Ribonuclease H is an enzyme that cleaves the RNA strand of RNA-DNA hybrids. The site considered here was a patch of helices and neighbouring loops, where aromatic side chains lay among polar and charged ones. All structures were computer models, and every outcome was a prediction made by scoring their interfaces, with nothing measured.

Target sequence: MSESRSMVEIFSDGACSGNPGPGGFGTLLRCGERVRELSGFDPETTNNRMELLGAIAGLEALTRPCRVRLTTDSQYVCKGMTEWIHGWQKKGWKNSKKEDVANRDLWERLLVLVSKHEVSWHWVRGHAGHAENERCDELARQAIADGCSSVV

Starting binder, a 69-residue minibinder: MSRRERRELQRLARRLVLRHLRRRGYEPDDIYISSDLERDERGRPYVHAIGLVGDQLFHFRIPVRRLRQ

Predicted complex (target, then binder):
Amino acid sequence: MSESRSMVEIFSDGACSGNPGPGGFGTLLRCGERVRELSGFDPETTNNRMELLGAIAGLEALTRPCRVRLTTDSQYVCKGMTEWIHGWQKKGWKNSKKEDVANRDLWERLLVLVSKHEVSWHWVRGHAGHAENERCDELARQAIADGCSSVV
Amino acid sequence: MSRRERRELQRLARRLVLRHLRRRGYEPDDIYISSDLERDERGRPYVHAIGLVGDQLFHFRIPVRRLRQ
Repeated sequence: MSESRSMVEIFSDGACSGNPGPGGFGTLLRCGERVRELSGFDPETTNNRMELLGAIAGLEALTRPCRVRLTTDSQYVCKGMTEWIHGWQKKGWKNSKKEDVANRDLWERLLVLVSKHEVSWHWVRGHAGHAENERCDELARQAIADGCSSVV
Repeated sequence: MSRRERRELQRLARRLVLRHLRRRGYEPDDIYISSDLERDERGRPYVHAIGLVGDQLFHFRIPVRRLRQ
């Protein structure tokens, strides 16, 4: 029976208690029956930054090139990576206001990571009964709660 | 549909989205228009557009017939 490449499922979700404000991400990696959970907190951030960081954290956790199915409820992340990225690069990362595209720093980090792996992007509707997405939301919210309690 | 016709529909859709958002008090950072027309469940063509305002995405399905009025 053939076994050609490691397949890793990555699920991520970001949350933020303001815009800007305290934010967190939750990330779940699954390879076969093995599951790993990651989370992070930032006291001053935005929802879109946390959505990006969740995906970045998952890809950074990989120790070698993998075939990755990355699932998020962020249309921003999915459409950015599958539809908008080439236009941004072609225009020198400028939006229609001639300002740098928001979160350029994280988009560039994500591009480097995607070049190391075989990544497919999949969108799901948030809060719609997708167990892994709901777990990532829980991880993100817990990271915010833990982080906010620590700095108080 | 020719490339010229597609570009014209996209330009009209962008203007409509921009006007709509401004009437609601938003100034979008970007407006993204799909490169291809999409079709609804009855096969009718529409332009899919997204207005980005801060962290908020506004989705639009604009029937082609509305753009040609």

The binder met the site with three strands and their loops. Each trial was compared with the best design so far, called the parent sequence.

Trial 1 made Glu27Ile/Tyr32Met in the binder. Glu27 grazed the target's Lys97, while Tyr32, on the first strand, lay against target Trp84 and Trp88 and hydrogen-bonded to the latter. The variant scored below the parent sequence, and the model could not place it reliably. Methionine lacks tyrosine's ring and hydroxyl, which may have mattered beside two tryptophans.

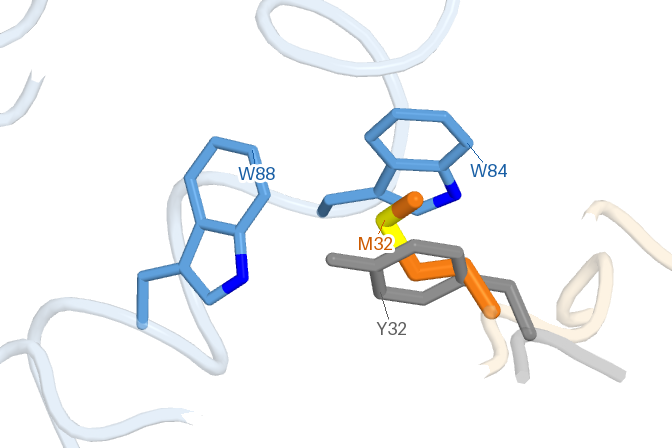
Tyr32Met beside target Trp84 and Trp88, with the old side chain in gray, the new one in orange and target residues in blue. Only one of the repeated predictions is pictured each time, with dashes for its possible hydrogen bonds; some don't hold up in repeat predictions, and the text doesn't count them.

In trial 2, the mutations were Asp29Val/Tyr32Asp/Leu57Ile. The binder's loop residue Asp29 had a salt bridge to target Lys97 and a backbone hydrogen bond to Ser96, and Leu57, on the third strand, rested on target Gln75 and Tyr76. This combination scored far below the parent sequence. No dependable pose emerged, and the three changes could not be separated.

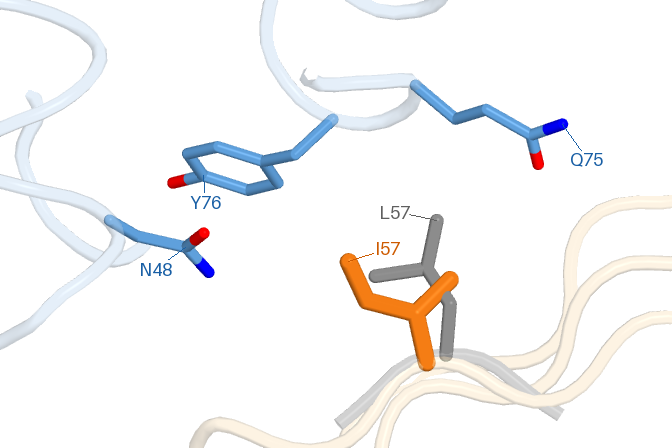
Leu57Ile near target Asn48, Gln75 and Tyr76, overlaid on the parent pose.

Trial 3 changed only the leucine against target Gln75 and Tyr76, with Leu57Val. The score fell far below that of the parent sequence, and the binder's position became uncertain. Valine, shorter and branched close to the backbone, probably could not reach the same surface.

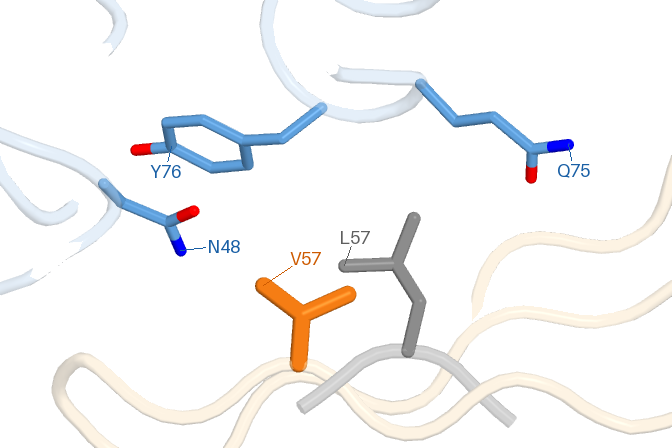
Leu57Val with target Asn48, Gln75 and Tyr76.

Tyr32Asp/Ile50Phe followed in trial 4, replacing the tyrosine at the tryptophan pair and a second-strand isoleucine that touched target Lys79 and Trp84. The pair scored far below the parent sequence, without a trustworthy pose. A small charged group may have covered the tryptophans poorly, or phenylalanine may have been too bulky.

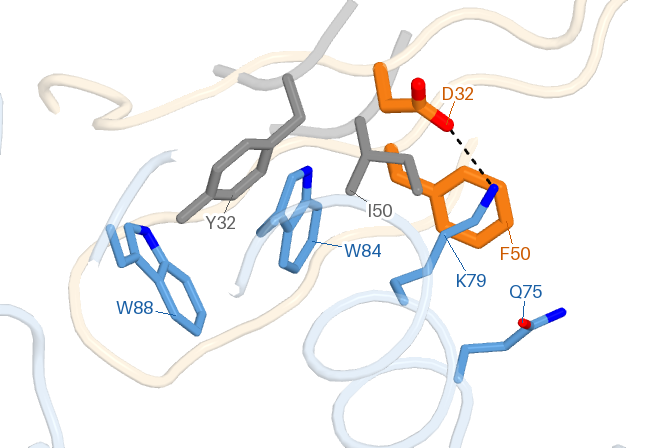
Tyr32Asp/Ile50Phe with target Gln75, Lys79, Trp84 and Trp88.

Trial 5 combined Asp30Leu/Tyr32Leu/Leu52Y­tyr changes at three binder positions. Asp30 touched target Asn95 and hydrogen-bonded to Ser96, Tyr32 covered the tryptophans, and Leu52 only brushed target Tyr76. The result was far below the parent sequence, with no settled placement. Leucine side chains cannot supply the hydrogen bonds of Asp30 or Tyr32, one possible cause.

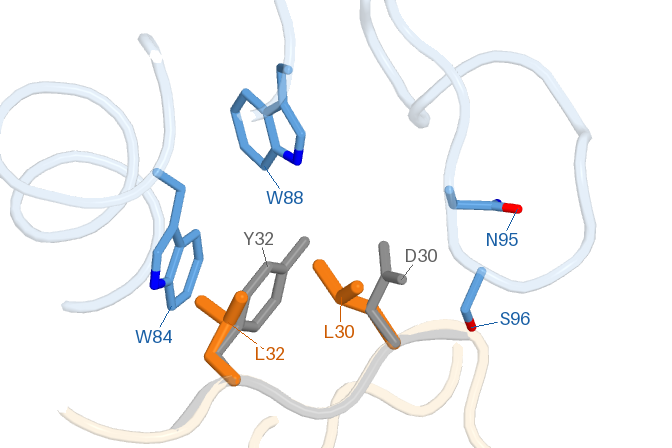
Asp30Leu/Tyr32Leu near target Trp84, Trp88, Asn95 and Ser96, overlaid on the parent pose.

Trial 6 introduced Asp55Thr, in a binder loop that leaned on target Asn48. It scored far below the parent sequence and could not be docked with confidence. That modest contact hardly explained the drop, though aspartate may have supported the loop's shape.

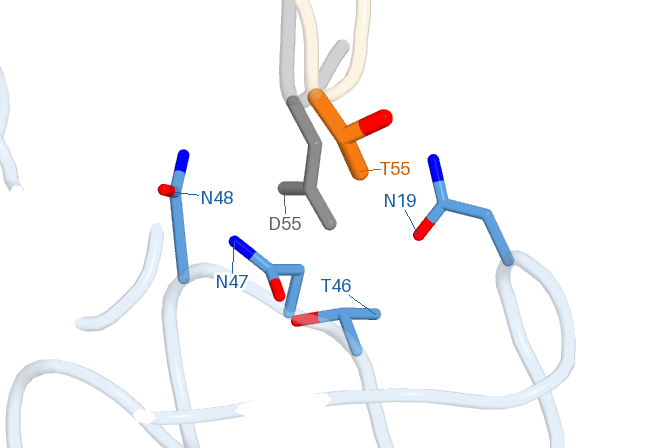
Asp55Thr near target Asn19, Thr46, Asn47 and Asn48, overlaid on the parent pose.

For trial 7, Tyr32Glu/Leu57Thr/His59Phe altered the binder's contacts with the tryptophans and Tyr76, along with a histidine that hydrogen-bonded to target Gln75. Its score lay far below that of the parent sequence, and its pose was unresolved. Lost nonpolar packing and the removal of the histidine's bond were both plausible causes.

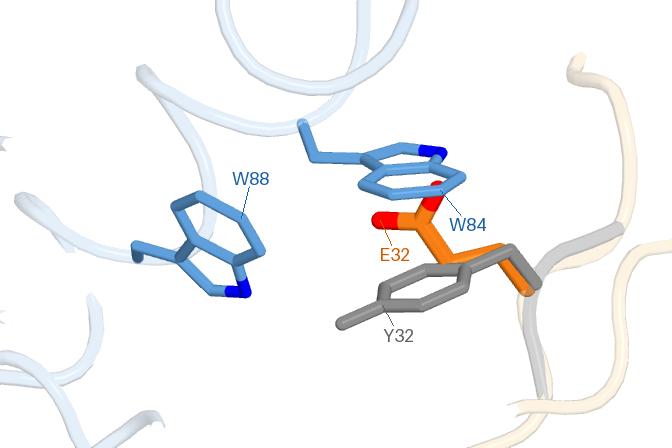
Tyr32Glu near target Trp84 and Trp88, overlaid on the parent pose.

Asp29Tyr/Leu57Asn, in trial 8, replaced the partner of target Lys97 and the leucine on target Gln75 and Tyr76. The design scored far below the parent sequence and found no convincing position. As with valine, a shorter side chain at 57 may have packed inadequately, although the loss of charge at 29 could also have contributed.

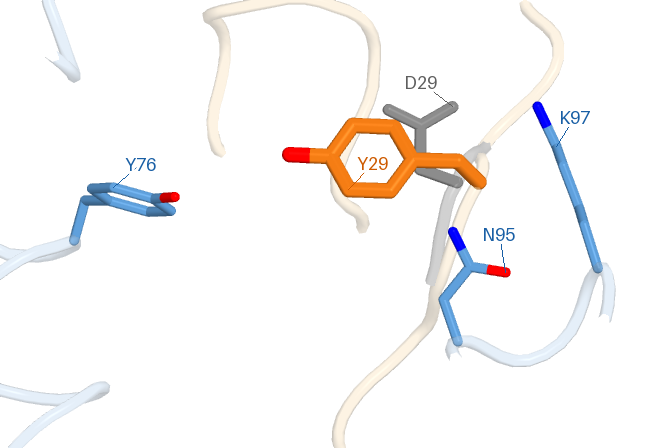
Asp29Tyr near target Tyr76, Asn95 and Lys97, overlaid on the parent pose.

Trial 9 applied Glu27Ile/Asp55Leu to the binder's loop acids near target Lys97 and Asn48, respectively. It came in far below the parent sequence, with an uncertain pose. Greasy side chains may have suited these polar surroundings poorly.

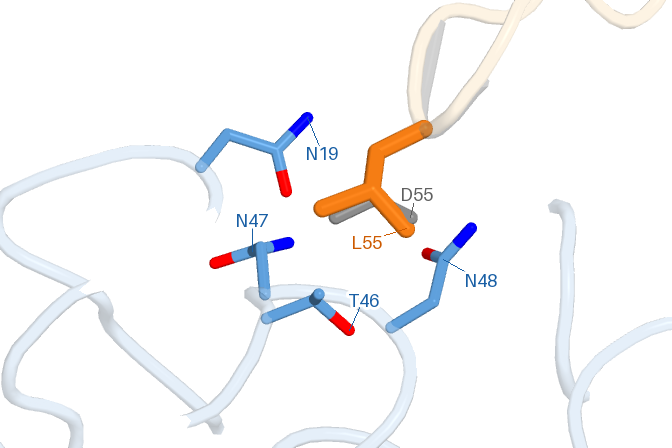
Asp55Leu near target Asn19, Thr46, Asn47 and Asn48, overlaid on the parent pose.

Trial 10 made Asp29Glu/Ile33Val, lengthening the acid paired with target Lys97 and trimming a first-strand residue that had no consistent target contact. The variant scored far below the parent sequence. With no reliable pose to inspect, the cost of such conservative changes went unexplained.

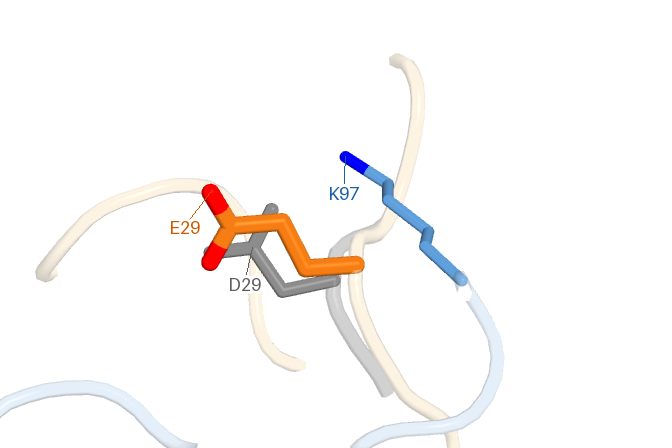
Asp29Glu near target Lys97, overlaid on the parent pose.

In trial 11, Leu52His/Leu57Tyr put rings in place of two binder leucines, one skimming target Tyr76 and the other resting on it and Gln75. The score was far below that of the parent sequence, and no firm placement was found. The rigid rings may have crowded this surface.

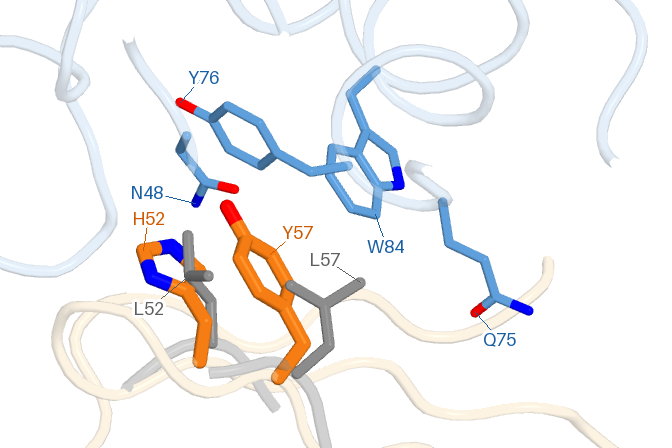
Leu52His/Leu57Tyr near target Asn48, Gln75, Tyr76 and Trp84, overlaid on the parent pose.

Trial 12 paired Ile50Phe/Asp55Val, at positions touching target Lys79 and Trp84, and Asn48, respectively. It scored below the parent sequence, again without a secure pose. The result was consistent with a preference for aspartate at 55, but phenylalanine might also have been responsible.

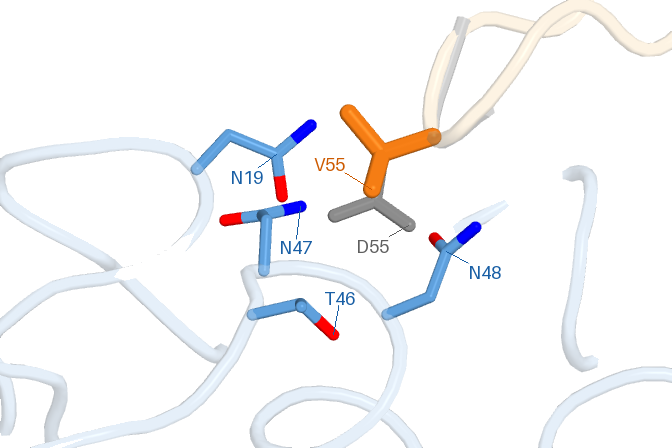
Asp55Val near target Asn19, Thr46, Asn47 and Asn48, overlaid on the parent pose.

Trial 13 made Ile50Asp, at the binder residue lying against target Lys79 and Trp84. It scored above the parent sequence and replaced it. Asp50 kept both contacts and added a salt bridge to Lys79, which probably outweighed the nearby like charge of target Glu83. Binder Leu52 now settled against Tyr76 and Trp84, while Asp55 lost its contact with Asn48.

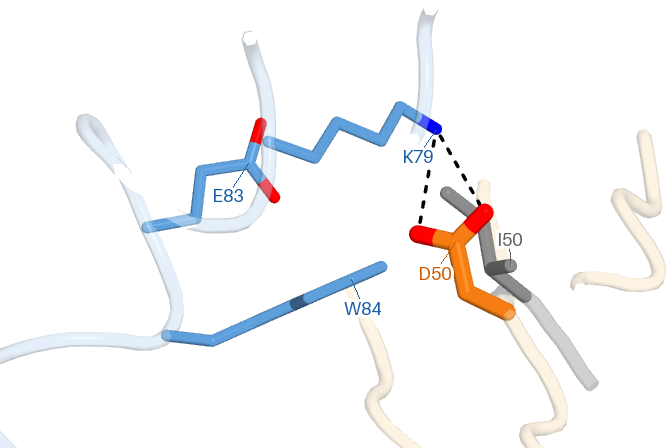
Ile50Asp with target Lys79, Glu83 and Trp84.

Trial 14 added Asp29Glu/Ser35Leu/Leu57Met. In the parent sequence, Asp29 engaged target Asn95, Ser96 and Lys97, Ser35 made no lasting contact, and Leu57 touched target Gln75, Tyr76 and Trp84. The variant scored above the parent sequence, and all three mutations were carried forward.

The pose shifted. Glu29 gave up the salt bridge, rested on Ser96 and made a backbone hydrogen bond to target Lys91. Met57 kept leucine's partners, and Leu35 remained out of steady contact. Binder Tyr32 moved its hydrogen bond from Trp88 to Lys91, and Asp30 traded packing on Asn95 for Ser96. The gain may have come from this overall reseating, and no single mutation could be credited.

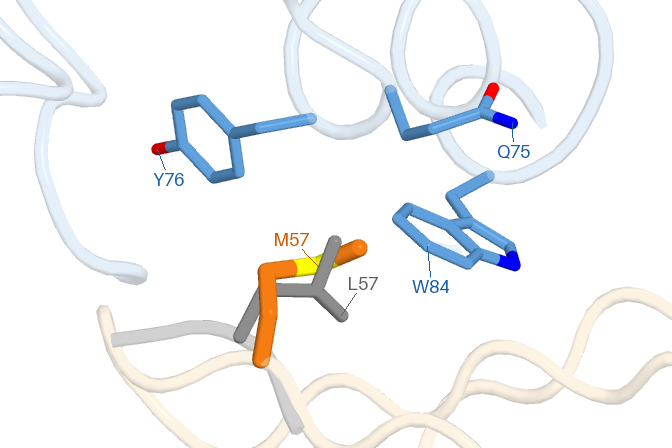
Leu57Met with target Gln75, Tyr76 and Trp84.

Glu27Ile/Ser34Asp/Asp50Met made up trial 15. Binder Glu27 now just brushed target Ser96, and Asp50 touched only Trp84. Ser34, on the first strand, hydrogen-bonded to target Lys79 and Glu83 and lay against Lys79 and Trp84. The design scored far below the parent sequence and had no dependable pose. Aspartate at 34 may have been repelled by Glu83, though the other mutations were not ruled out.

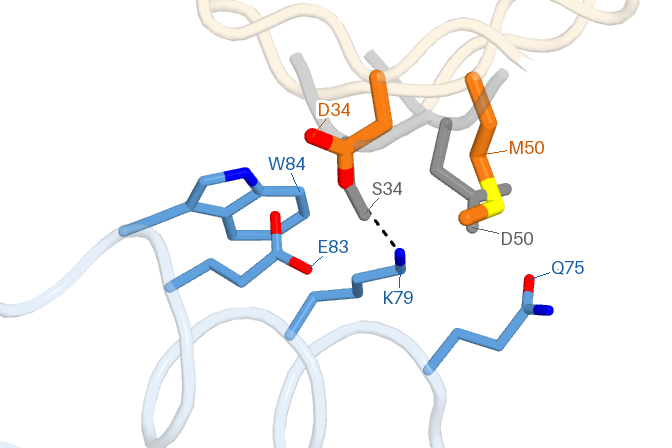
Ser34Asp/Asp50Met with target Gln75, Lys79, Glu83 and Trp84.

Trial 16 made Ile33Val/Leu52Tyr. Binder Ile33 had a backbone hydrogen bond to target Trp84, and Leu52 nestled among Tyr76, Trp84 and Trp88. The pair scored far below the parent sequence. Tyr52 hydrogen-bonded to the backbone of Tyr76 but no longer touched Trp88, and Val33 only grazed Trp84. In the shifted pose, the hydrogen bonds to target Lys91 and the one from Ser34 to Lys79 disappeared. New polar contacts with target Trp88, Gln75 and Arg125 apparently did not compensate.

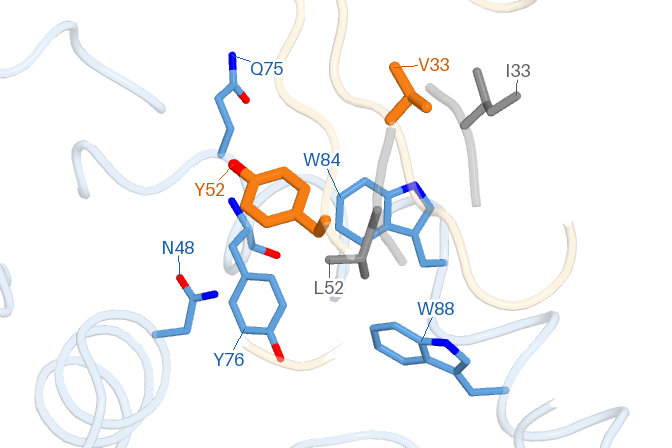
Ile33Val/Leu52Tyr with target Asn48, Gln75, Tyr76, Trp84 and Trp88.

In trial 17, Leu52Met alone changed the residue among those three target rings. It scored far below the parent sequence. Met52 touched the same rings, and only binder Asp50's contact with Trp84 was lost, so the contacts explained little. Leucine's compact, branched shape may simply have fitted better.

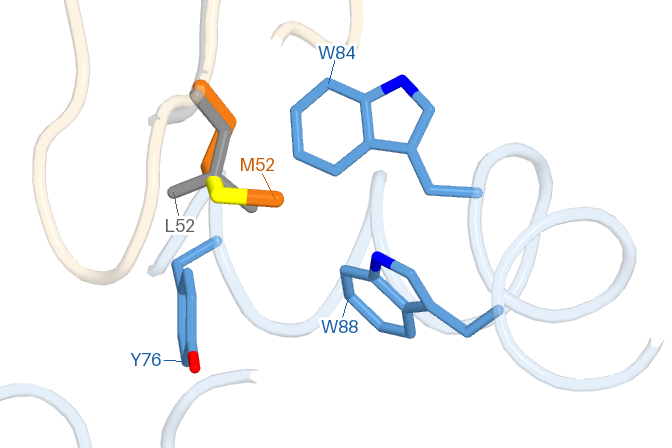
Leu52Met with target Tyr76, Trp84 and Trp88.

Trial 18 made Glu27Asp/Asp50Ile, at binder positions that brushed target Ser96 and lay on Trp84, respectively. The variant scored far above the parent sequence, and both mutations were kept. Asp27 rested against Ser96 and Ile50 spanned target Gln75, Lys79 and Trp84, while Met57 left Trp84. Asp50 had already lost its salt bridge in the reseated pose, so restoring isoleucine plausibly added packing at little cost. The two mutations' shares remained unknown.

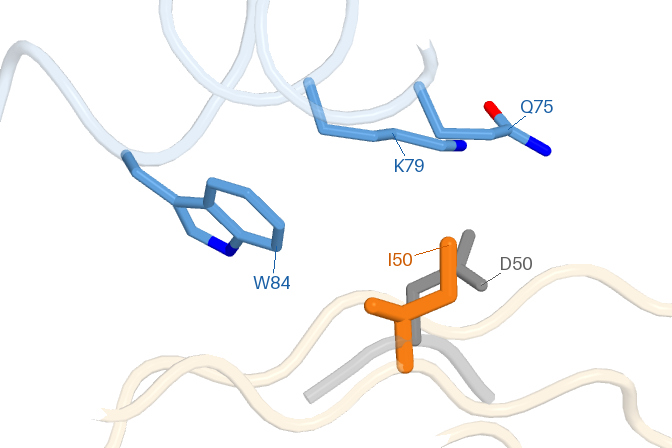
Asp50Ile with target Gln75, Lys79 and Trp84.

This design was the best overall. It carried Glu27Asp/Asp29Glu/Ser35Leu/Leu57Met relative to the start, scored far above it, and had a confidently predicted interface.

Final binder: MSRRERRELQRLARRLVLRHLRRRGYDPEDIYISLDLERDERGRPYVHAIGLVGDQMFHFRIPVRRLRQ

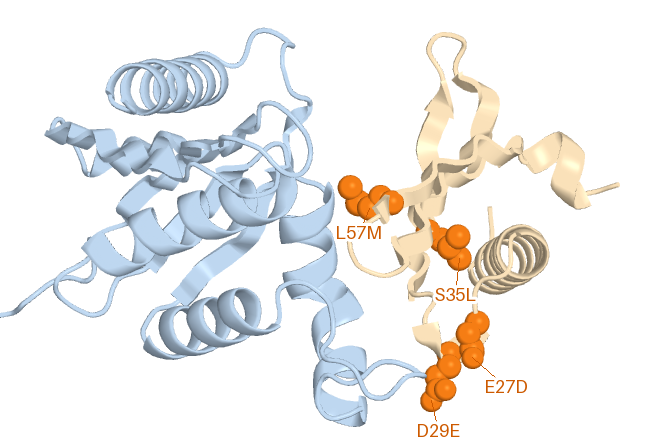
The final complex, with the target in pale blue, the binder in pale orange and side chains that differ from the start as orange spheres.

The predictions favored covering the target's Tyr76, Trp84 and Trp88 with well-fitted, largely nonpolar side chains: tyrosine at binder position 32, leucine at 52, and methionine or leucine at 57. Position 50 depended on context, with aspartate favored when it could pair with target Lys79 and isoleucine present in the best design. Around this core, the preferred binder used Ser34 to bridge target Lys79 and Glu83, Asp36 to pair with Lys79, acidic residues at 27, 29 and 30 along target Ser96, and Asp55 beside target Asn48.

Single mutations argued most directly against valine at 57, methionine at 52 and threonine at 55. Combined mutations also cautioned against replacing Tyr32, putting rings at 50 or 52, or making the acidic loops hydrophobic.